# Designing a minibinder against a Kunitz domain protein from Cylicocyclus nassatus

A phenylalanine on a target helix was the most distinctive residue of this site, its aromatic ring set among more polar neighbours. The target was a BPTI/Kunitz inhibitor domain-containing protein from Cylicocyclus nassatus, and the binder was a 63-residue minibinder. Every structure and binding effect described here was computed rather than measured.

Target sequence: MWFALVFAFVYPLYANTRRRPSNIINVTEADCRLPVDLGDYFFDVETKTCFAFKYTGCGGNKNNFVDTAQCYWACRKHFNHCQGKDKSFGKCNGRKDKCPNGTKCYRLGPSNPNKADCCDKKALDEFNAELFANDEKACGKNKTKIGYLGKKCSHQFCFESECKEGKYLARCCI

Starting binder: DPVLEAVDRYIEIGNYDGLSDYMYALSELDPPAYERALKEIDEDNEHLAGKVQRDVAAARKAR

This is the structural model for those sequences.
């Protein structure tokens, strides 16, 4: 089909280096031979959020951090400010700046010193609403959020508690 | 401004529950500084400002 001819001439030249997306994940393929480590965190490009990853002996790529501070400082500066949908619709200077319809000007915080981005409003609002949900919204009646914030329940280690998985993140509930 | 520097530190590391605890203490010790800091938070992220307000209200009821 329409890709076959292009592969004949340009494919061998450095496909892995020919573009750098604005949302570079500084993640190499992990070496799963390392011992289990307590408190590992990784940066998630979709949400620009550092999530806990359950204690495993595997890991060795650069997207593995001992705490959230190191994770945010190492990674956020390399990406746009948009959470929930990893796409900038243009740069802007503050919340009141004009952005295309369906987007709003948003800034992650001081760890990303770059100009703010026009971000998809629905995705941003959905992510932040999920992140900052109260106990009942996150966990259900008579339950409480506990432990670390994870990306997926398969990543979580919910000690004596249940895992609840939302659209963007997972929490332990007791 | 040491208040805003502290707020920025909590946001920078993603310690939003720590931010709420700090803001609760600020609301008791220096209410004008609380209001000023809350406005700065709201300008950047209305959802985070909402969380802080709810957490501070809950903490006041629990004392």

In the starting model, binder residues Y16, H47, L48 and K51 gathered around that phenylalanine, F132. Binder helix 1 reached the target loop carrying P110 and S111, while helix 3 met target R95. Each mutant was made from the current lead, the best design up to that point.

## The F132 cluster and the P110 loop

Introducing E12K and H47Q together decreased the binder's predicted affinity. Binder E12, in helix 1, had rested against target S111, and H47, in helix 4, against target N128, A129 and F132. The mutant could not be placed reliably, and the charge reversal could not be separated from the loss of the histidine ring. Neither replacement was kept.

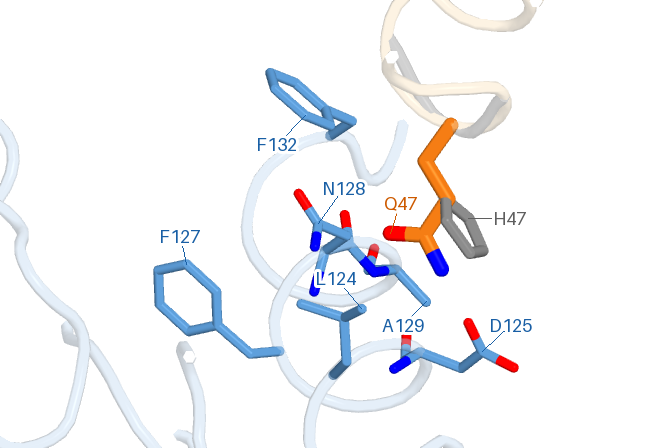
H47Q near target D125, N128, A129 and F132, with the old side chain gray, the new one orange and target residues blue. These views use one predicted model apiece and draw its polar contacts as dashes; a bond that most other predictions lack is treated as absent in the text.

When L48F went into binder helix 4, predicted affinity fell. The leucine had lain against target F132, and the mutant had no dependable pose. Although two aromatic rings can pack well, the larger side chain may not have fitted here, and leucine stayed.

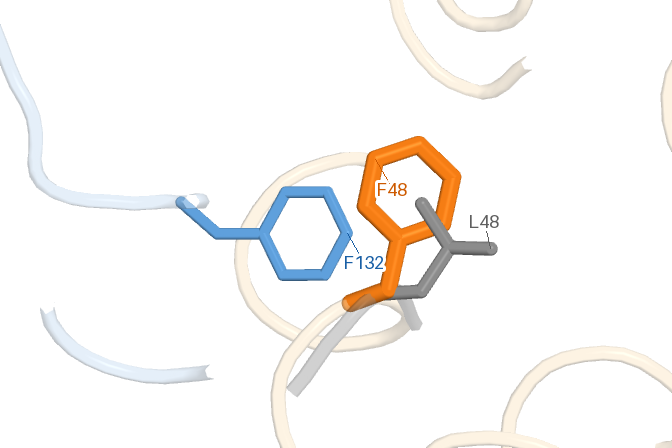
L48F beside target F132.

With D8F in helix 1, the binder was predicted to bind more readily, and this mutant became the current lead. The aspartate had packed against target P110, whereas the phenylalanine only grazed it. Elsewhere, binder E12 gained a hydrogen bond to target S111, and binder E40 and D44 formed salt bridges with target R95. The benefit may therefore have come from a shift in how the binder sat, more than from the ring's own packing.

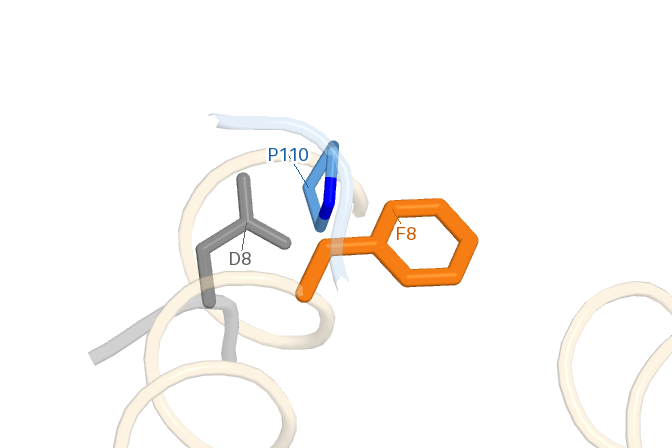
D8F beside target P110.

Introducing H47R into helix 4 greatly decreased predicted affinity. The histidine's packing against target N128, A129 and F132 gave way to an uncertain placement. A long, charged arginine was probably a poor substitute for a compact ring lying against the target helix.

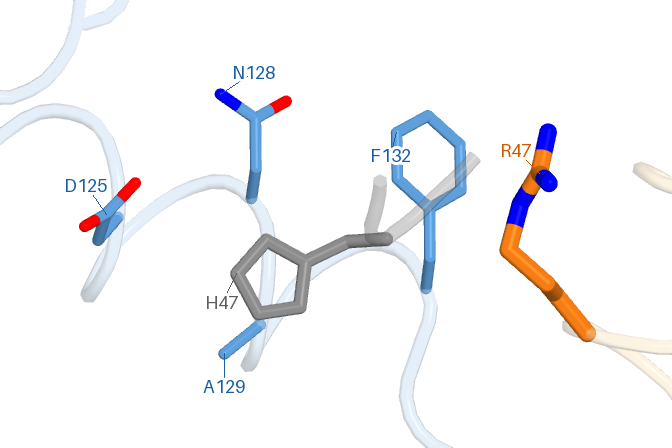
H47R near target D125, N128, A129 and F132.

When L48V was put into the same helix, predicted affinity fell sharply, and no reliable complex emerged. Valine is shorter than leucine and less suited to helices, so it may have both fallen short of target F132 and loosened helix 4. Taken with L48F, this suggested that hydrophobicity alone was not enough.

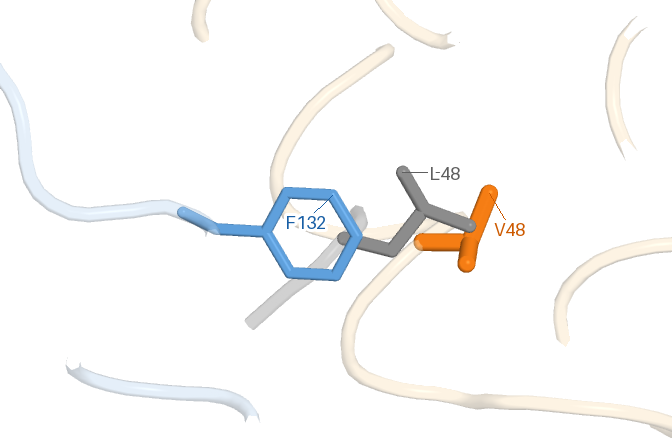
L48V beside target F132.

## The rim and the R95 patch

Carrying R9A in helix 1, the binder was expected to bind about as before. Neither arginine nor alanine held a steady contact with the target, which fitted that indifference. The current lead kept R9.

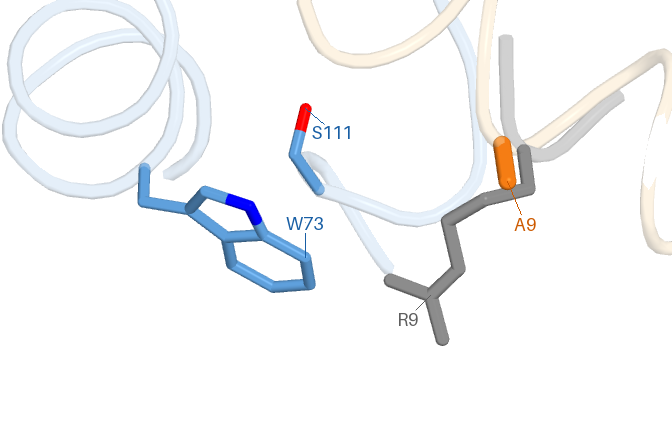
R9A with target W73 and S111.

Introducing E43N into helix 3 left predicted affinity essentially unchanged. The glutamate had packed against target R95 and formed a salt bridge with it, while the neutral asparagine only brushed G94 and R95. Binder E40 and D44 also lost their bridges to R95, and E12 its hydrogen bond to target S111. In exchange, binder D42 paired with R95, D44 settled against target R107, and N45 hydrogen-bonded to target Y106. This acidic stretch seemed able to compensate by rearranging, but the replacement was not adopted.

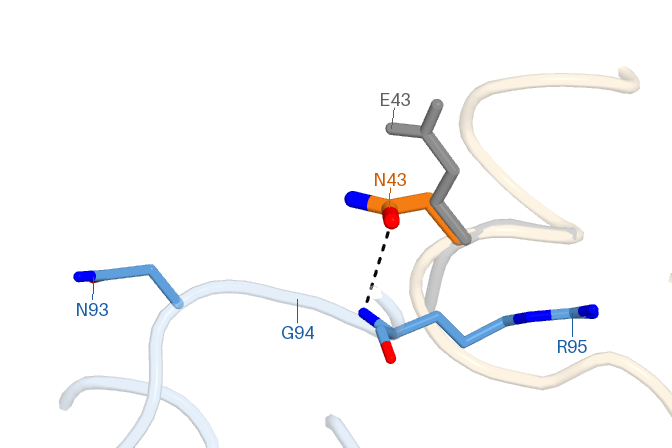
E43N near target N93, G94 and R95.

When K51M went into helix 4, predicted affinity held. Methionine lay against target F132 as lysine had, suggesting that the nonpolar part of the side chain supplied this contact. The backbone of binder I11 gained a hydrogen bond to target R76, without a net benefit, and lysine stayed.

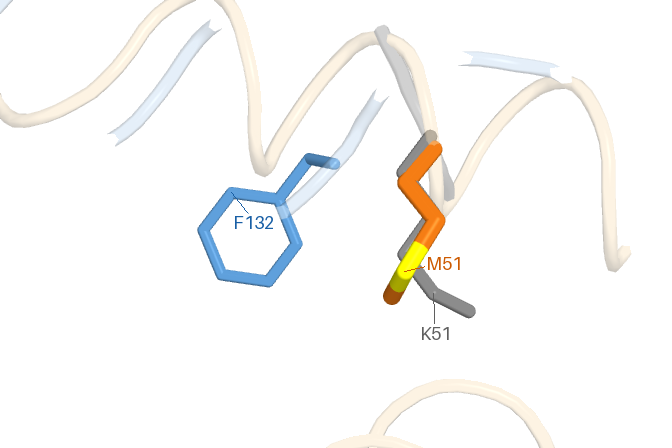
K51M beside target F132.

## The Y72 patch and binder helix 4

With G14E in the loop after helix 1, the binder was predicted to bind less readily. The glycine had made only glancing contact with target Y72, and the mutant's placement was unclear. The turn may have needed glycine's flexibility, or lacked room for a charged side chain.

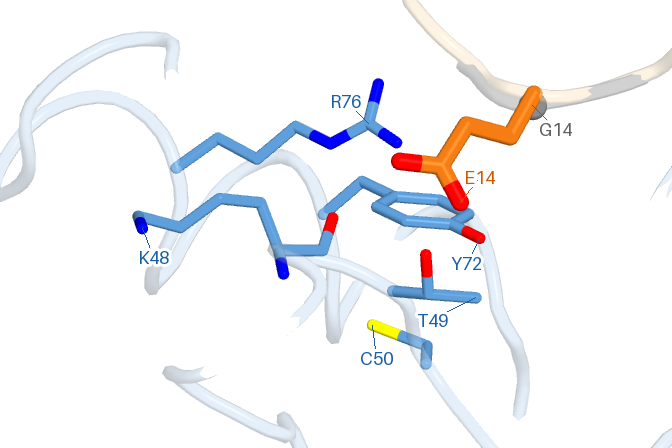
G14E near target K48, T49, C50, Y72 and R76.

Introducing I13A and H47K together greatly decreased predicted affinity. Binder I13, at the end of helix 1, had lightly touched target T68, Y72 and W73, while H47 had covered target N128, A129 and F132. No trustworthy pose remained. The loss resembled those of the other mutants lacking H47, although a contribution from I13A could not be excluded.

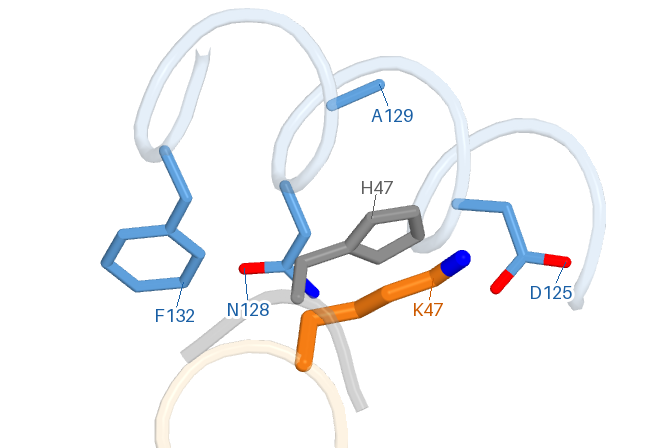
H47K near target D125, N128, A129 and F132.

When L48P was put into the binder, predicted affinity dropped steeply, leaving no convincing complex. Proline removed the leucine that had met target F132. It also lacks the backbone amide hydrogen that helices use for hydrogen bonding, so it may have distorted helix 4.

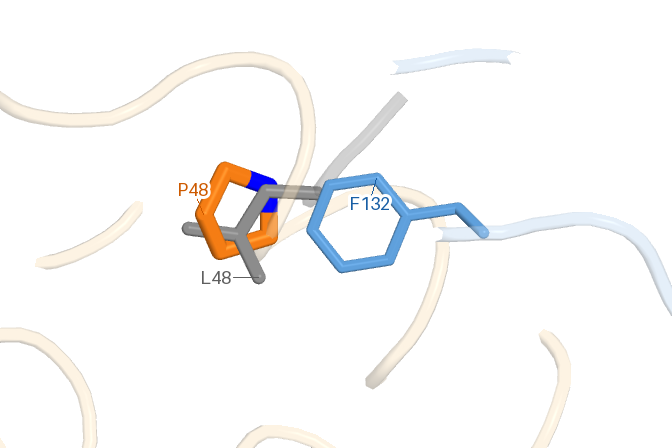
L48P beside target F132.

Given E46P, the binder was predicted to bind more readily, and the mutant became the current lead, now carrying D8F and E46P. Neither residue at position 46 made steady contact with the target, but the backbones of binder I11 and D44 gained hydrogen bonds to target R76 and K104, respectively. Position 46 began helix 4, a place where proline is often comfortable. Its rigidity may have steadied the junction with the preceding loop.

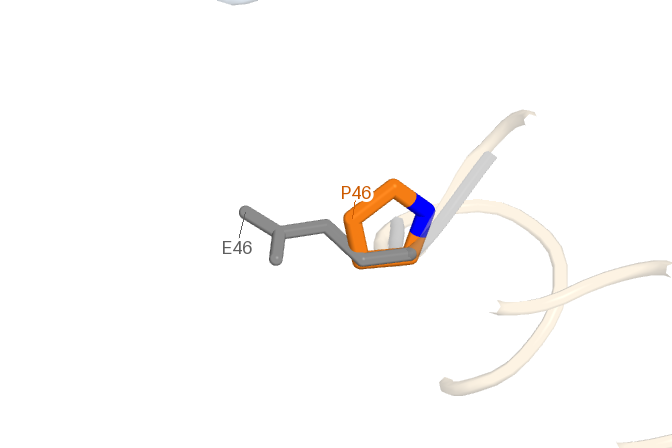
E46P, with no target residue close enough to be drawn.

Introducing K51P greatly decreased predicted affinity. The lysine had flanked target F132, and the mutant could not be docked with confidence. Unlike position 46, this site lay well inside helix 4, where proline probably disrupted the helix as well as removing a long side chain.

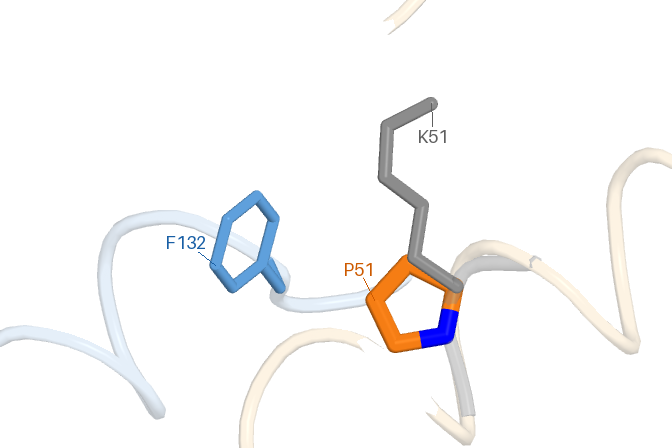
K51P beside target F132.

## Around R76

When Y16L went into binder helix 2, predicted affinity fell a long way. The tyrosine had packed against target F132, whereas the leucine mutant found no settled position. Leucine may have lacked the reach or flat aromatic face needed there, and it offered no hydroxyl.

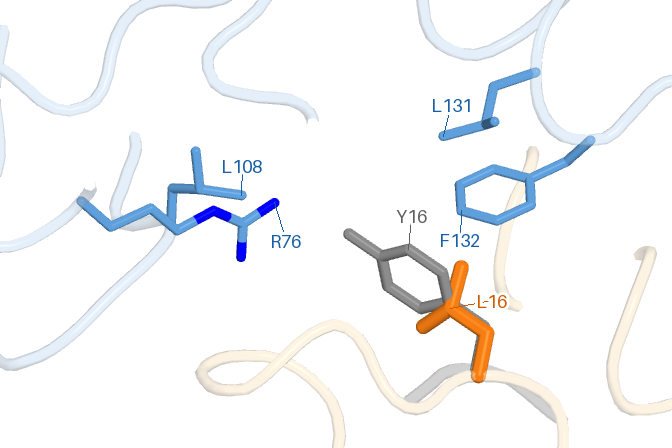
Y16L among target R76, L108, L131 and F132.

With E12L in helix 1, the binder was expected to bind far less readily. In the current lead, E12 lay against target P110 and hydrogen-bonded through its backbone to target R76. Leucine kept neither contact and merely skimmed target Y72 and R76. Since leucine has the same backbone groups, the glutamate side chain may have helped position this segment, perhaps through attraction to the arginine.

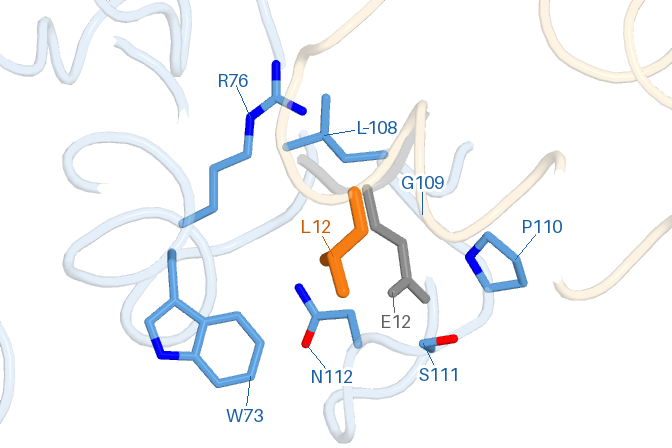
E12L near target W73, R76 and the loop from L108 to N112.

Introducing Y16F into helix 2 greatly decreased predicted affinity, even though the new ring still packed against target F132. The only chemical loss was the hydroxyl, which leucine had also lacked. That pointed to a polar role for the tyrosine, although its contacts in the current lead did not explain the drop.

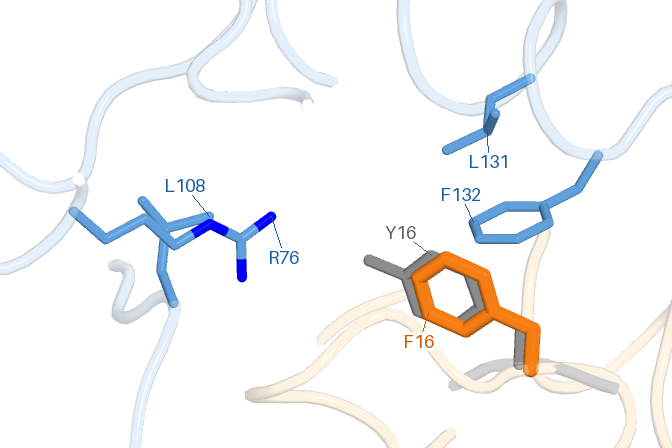
Y16F among target R76, L108, L131 and F132.

## From R95 across F132 to the P110 loop

When D44E was put into helix 3, predicted affinity fell. The aspartate had formed a salt bridge with target R95 and a hydrogen bond from its own backbone to target K104. Glutamate kept the bridge and packed against R95, but traded the K104 bond for one to the backbone of target R107. With the charge unchanged, the extra length apparently led to a less favorable arrangement.

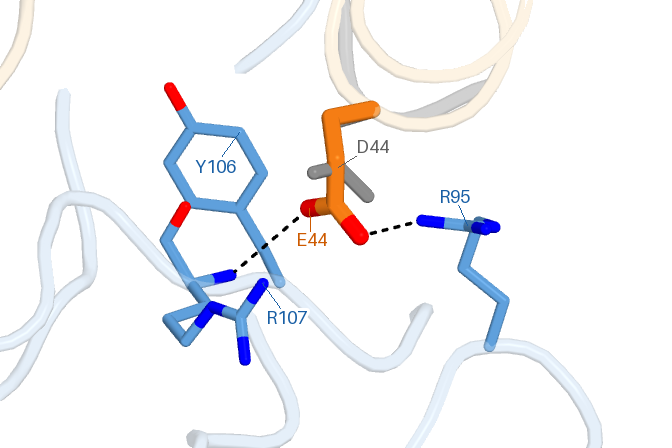
D44E near target R95, Y106 and R107.

With K51M, this time on the lead containing E46P, the binder was predicted to bind far less readily. Lysine had still rested on target F132, but the methionine mutant now lacked a credible pose. The same replacement had been neutral before E46P, so tolerance at position 51 seemed to depend on the rest of the design. The contacts did not show why.

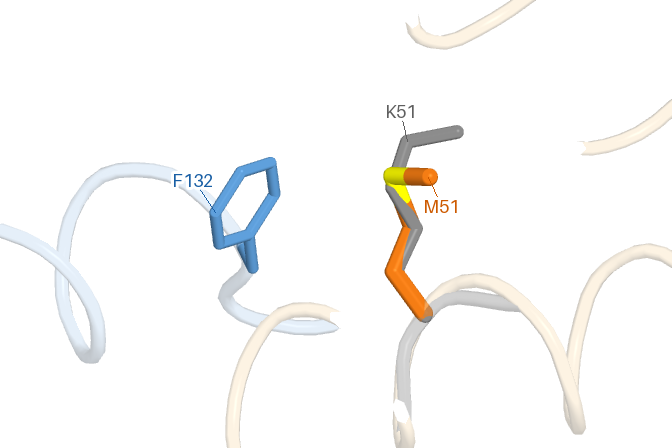
K51M beside target F132.

Introducing F8D and I13G together into helix 1 increased predicted affinity, and both were kept. Binder F8 had by then only grazed target R107 and G109, and the restored aspartate packed against target P110. Glycine at position 13 touched target Y72 lightly, as isoleucine had, and may have eased the turn out of the helix. Neither replacement could be credited alone, particularly as the opposite change at position 8 had helped earlier.

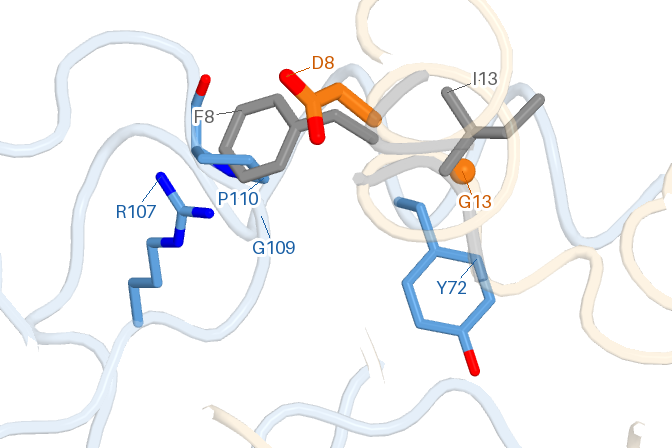
F8D and I13G with target Y72, R107, G109 and P110.

## The whole interface

That last mutant was the best design overall, with a confidently modelled interface and far better predicted binding than the start. Because position 8 had returned to aspartate, it differed from the starting binder only by I13G and E46P.

Final binder: DPVLEAVDRYIEGGNYDGLSDYMYALSELDPPAYERALKEIDEDNPHLAGKVQRDVAAARKAR

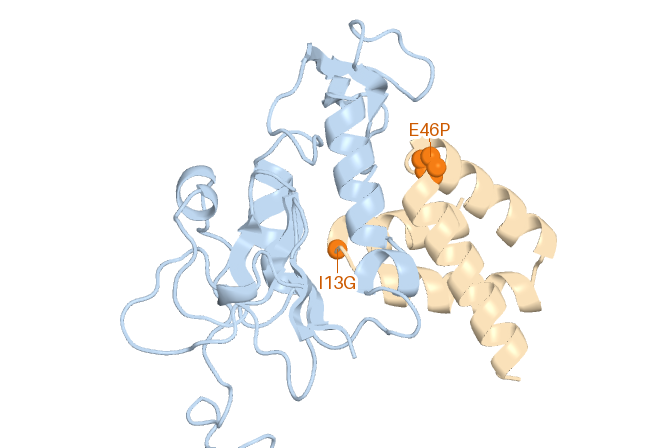
The final complex, with the target pale blue, the binder pale orange and the side chains that differ from the start as orange spheres.

The predictions favored enclosing target F132 with a tyrosine at binder position 16, a histidine at 47, a leucine at 48 and a lysine at 51. In the final model, Y16 also hydrogen-bonded to target R76, a plausible reason why neither leucine nor phenylalanine could stand in. H47 hydrogen-bonded to target D125 while lying against N128 and A129. Around this core, binder N45 hydrogen-bonded to target N128, and binder R54 bonded to the backbone of F132 and rested against target N134.

At the edges, the favored design offered acidic side chains at positions 40, 43 and 44 to target R95, with the shorter aspartate preferred at 44 and some latitude at 43. The backbones of binder I11 and E12 engaged target R76, while D8 and E12 met target P110 and G109. Proline at the start of helix 4 and glycine at 14 were favored too, as was glycine at 13 in combination with D8.

The predictions argued against proline at binder position 48 or 51, a larger or smaller side chain at 48, losing the hydroxyl at 16, replacing the histidine at 47 and putting leucine at 12. They also cautioned against assuming that a replacement tolerated in one design, such as K51M, would be tolerated in the next.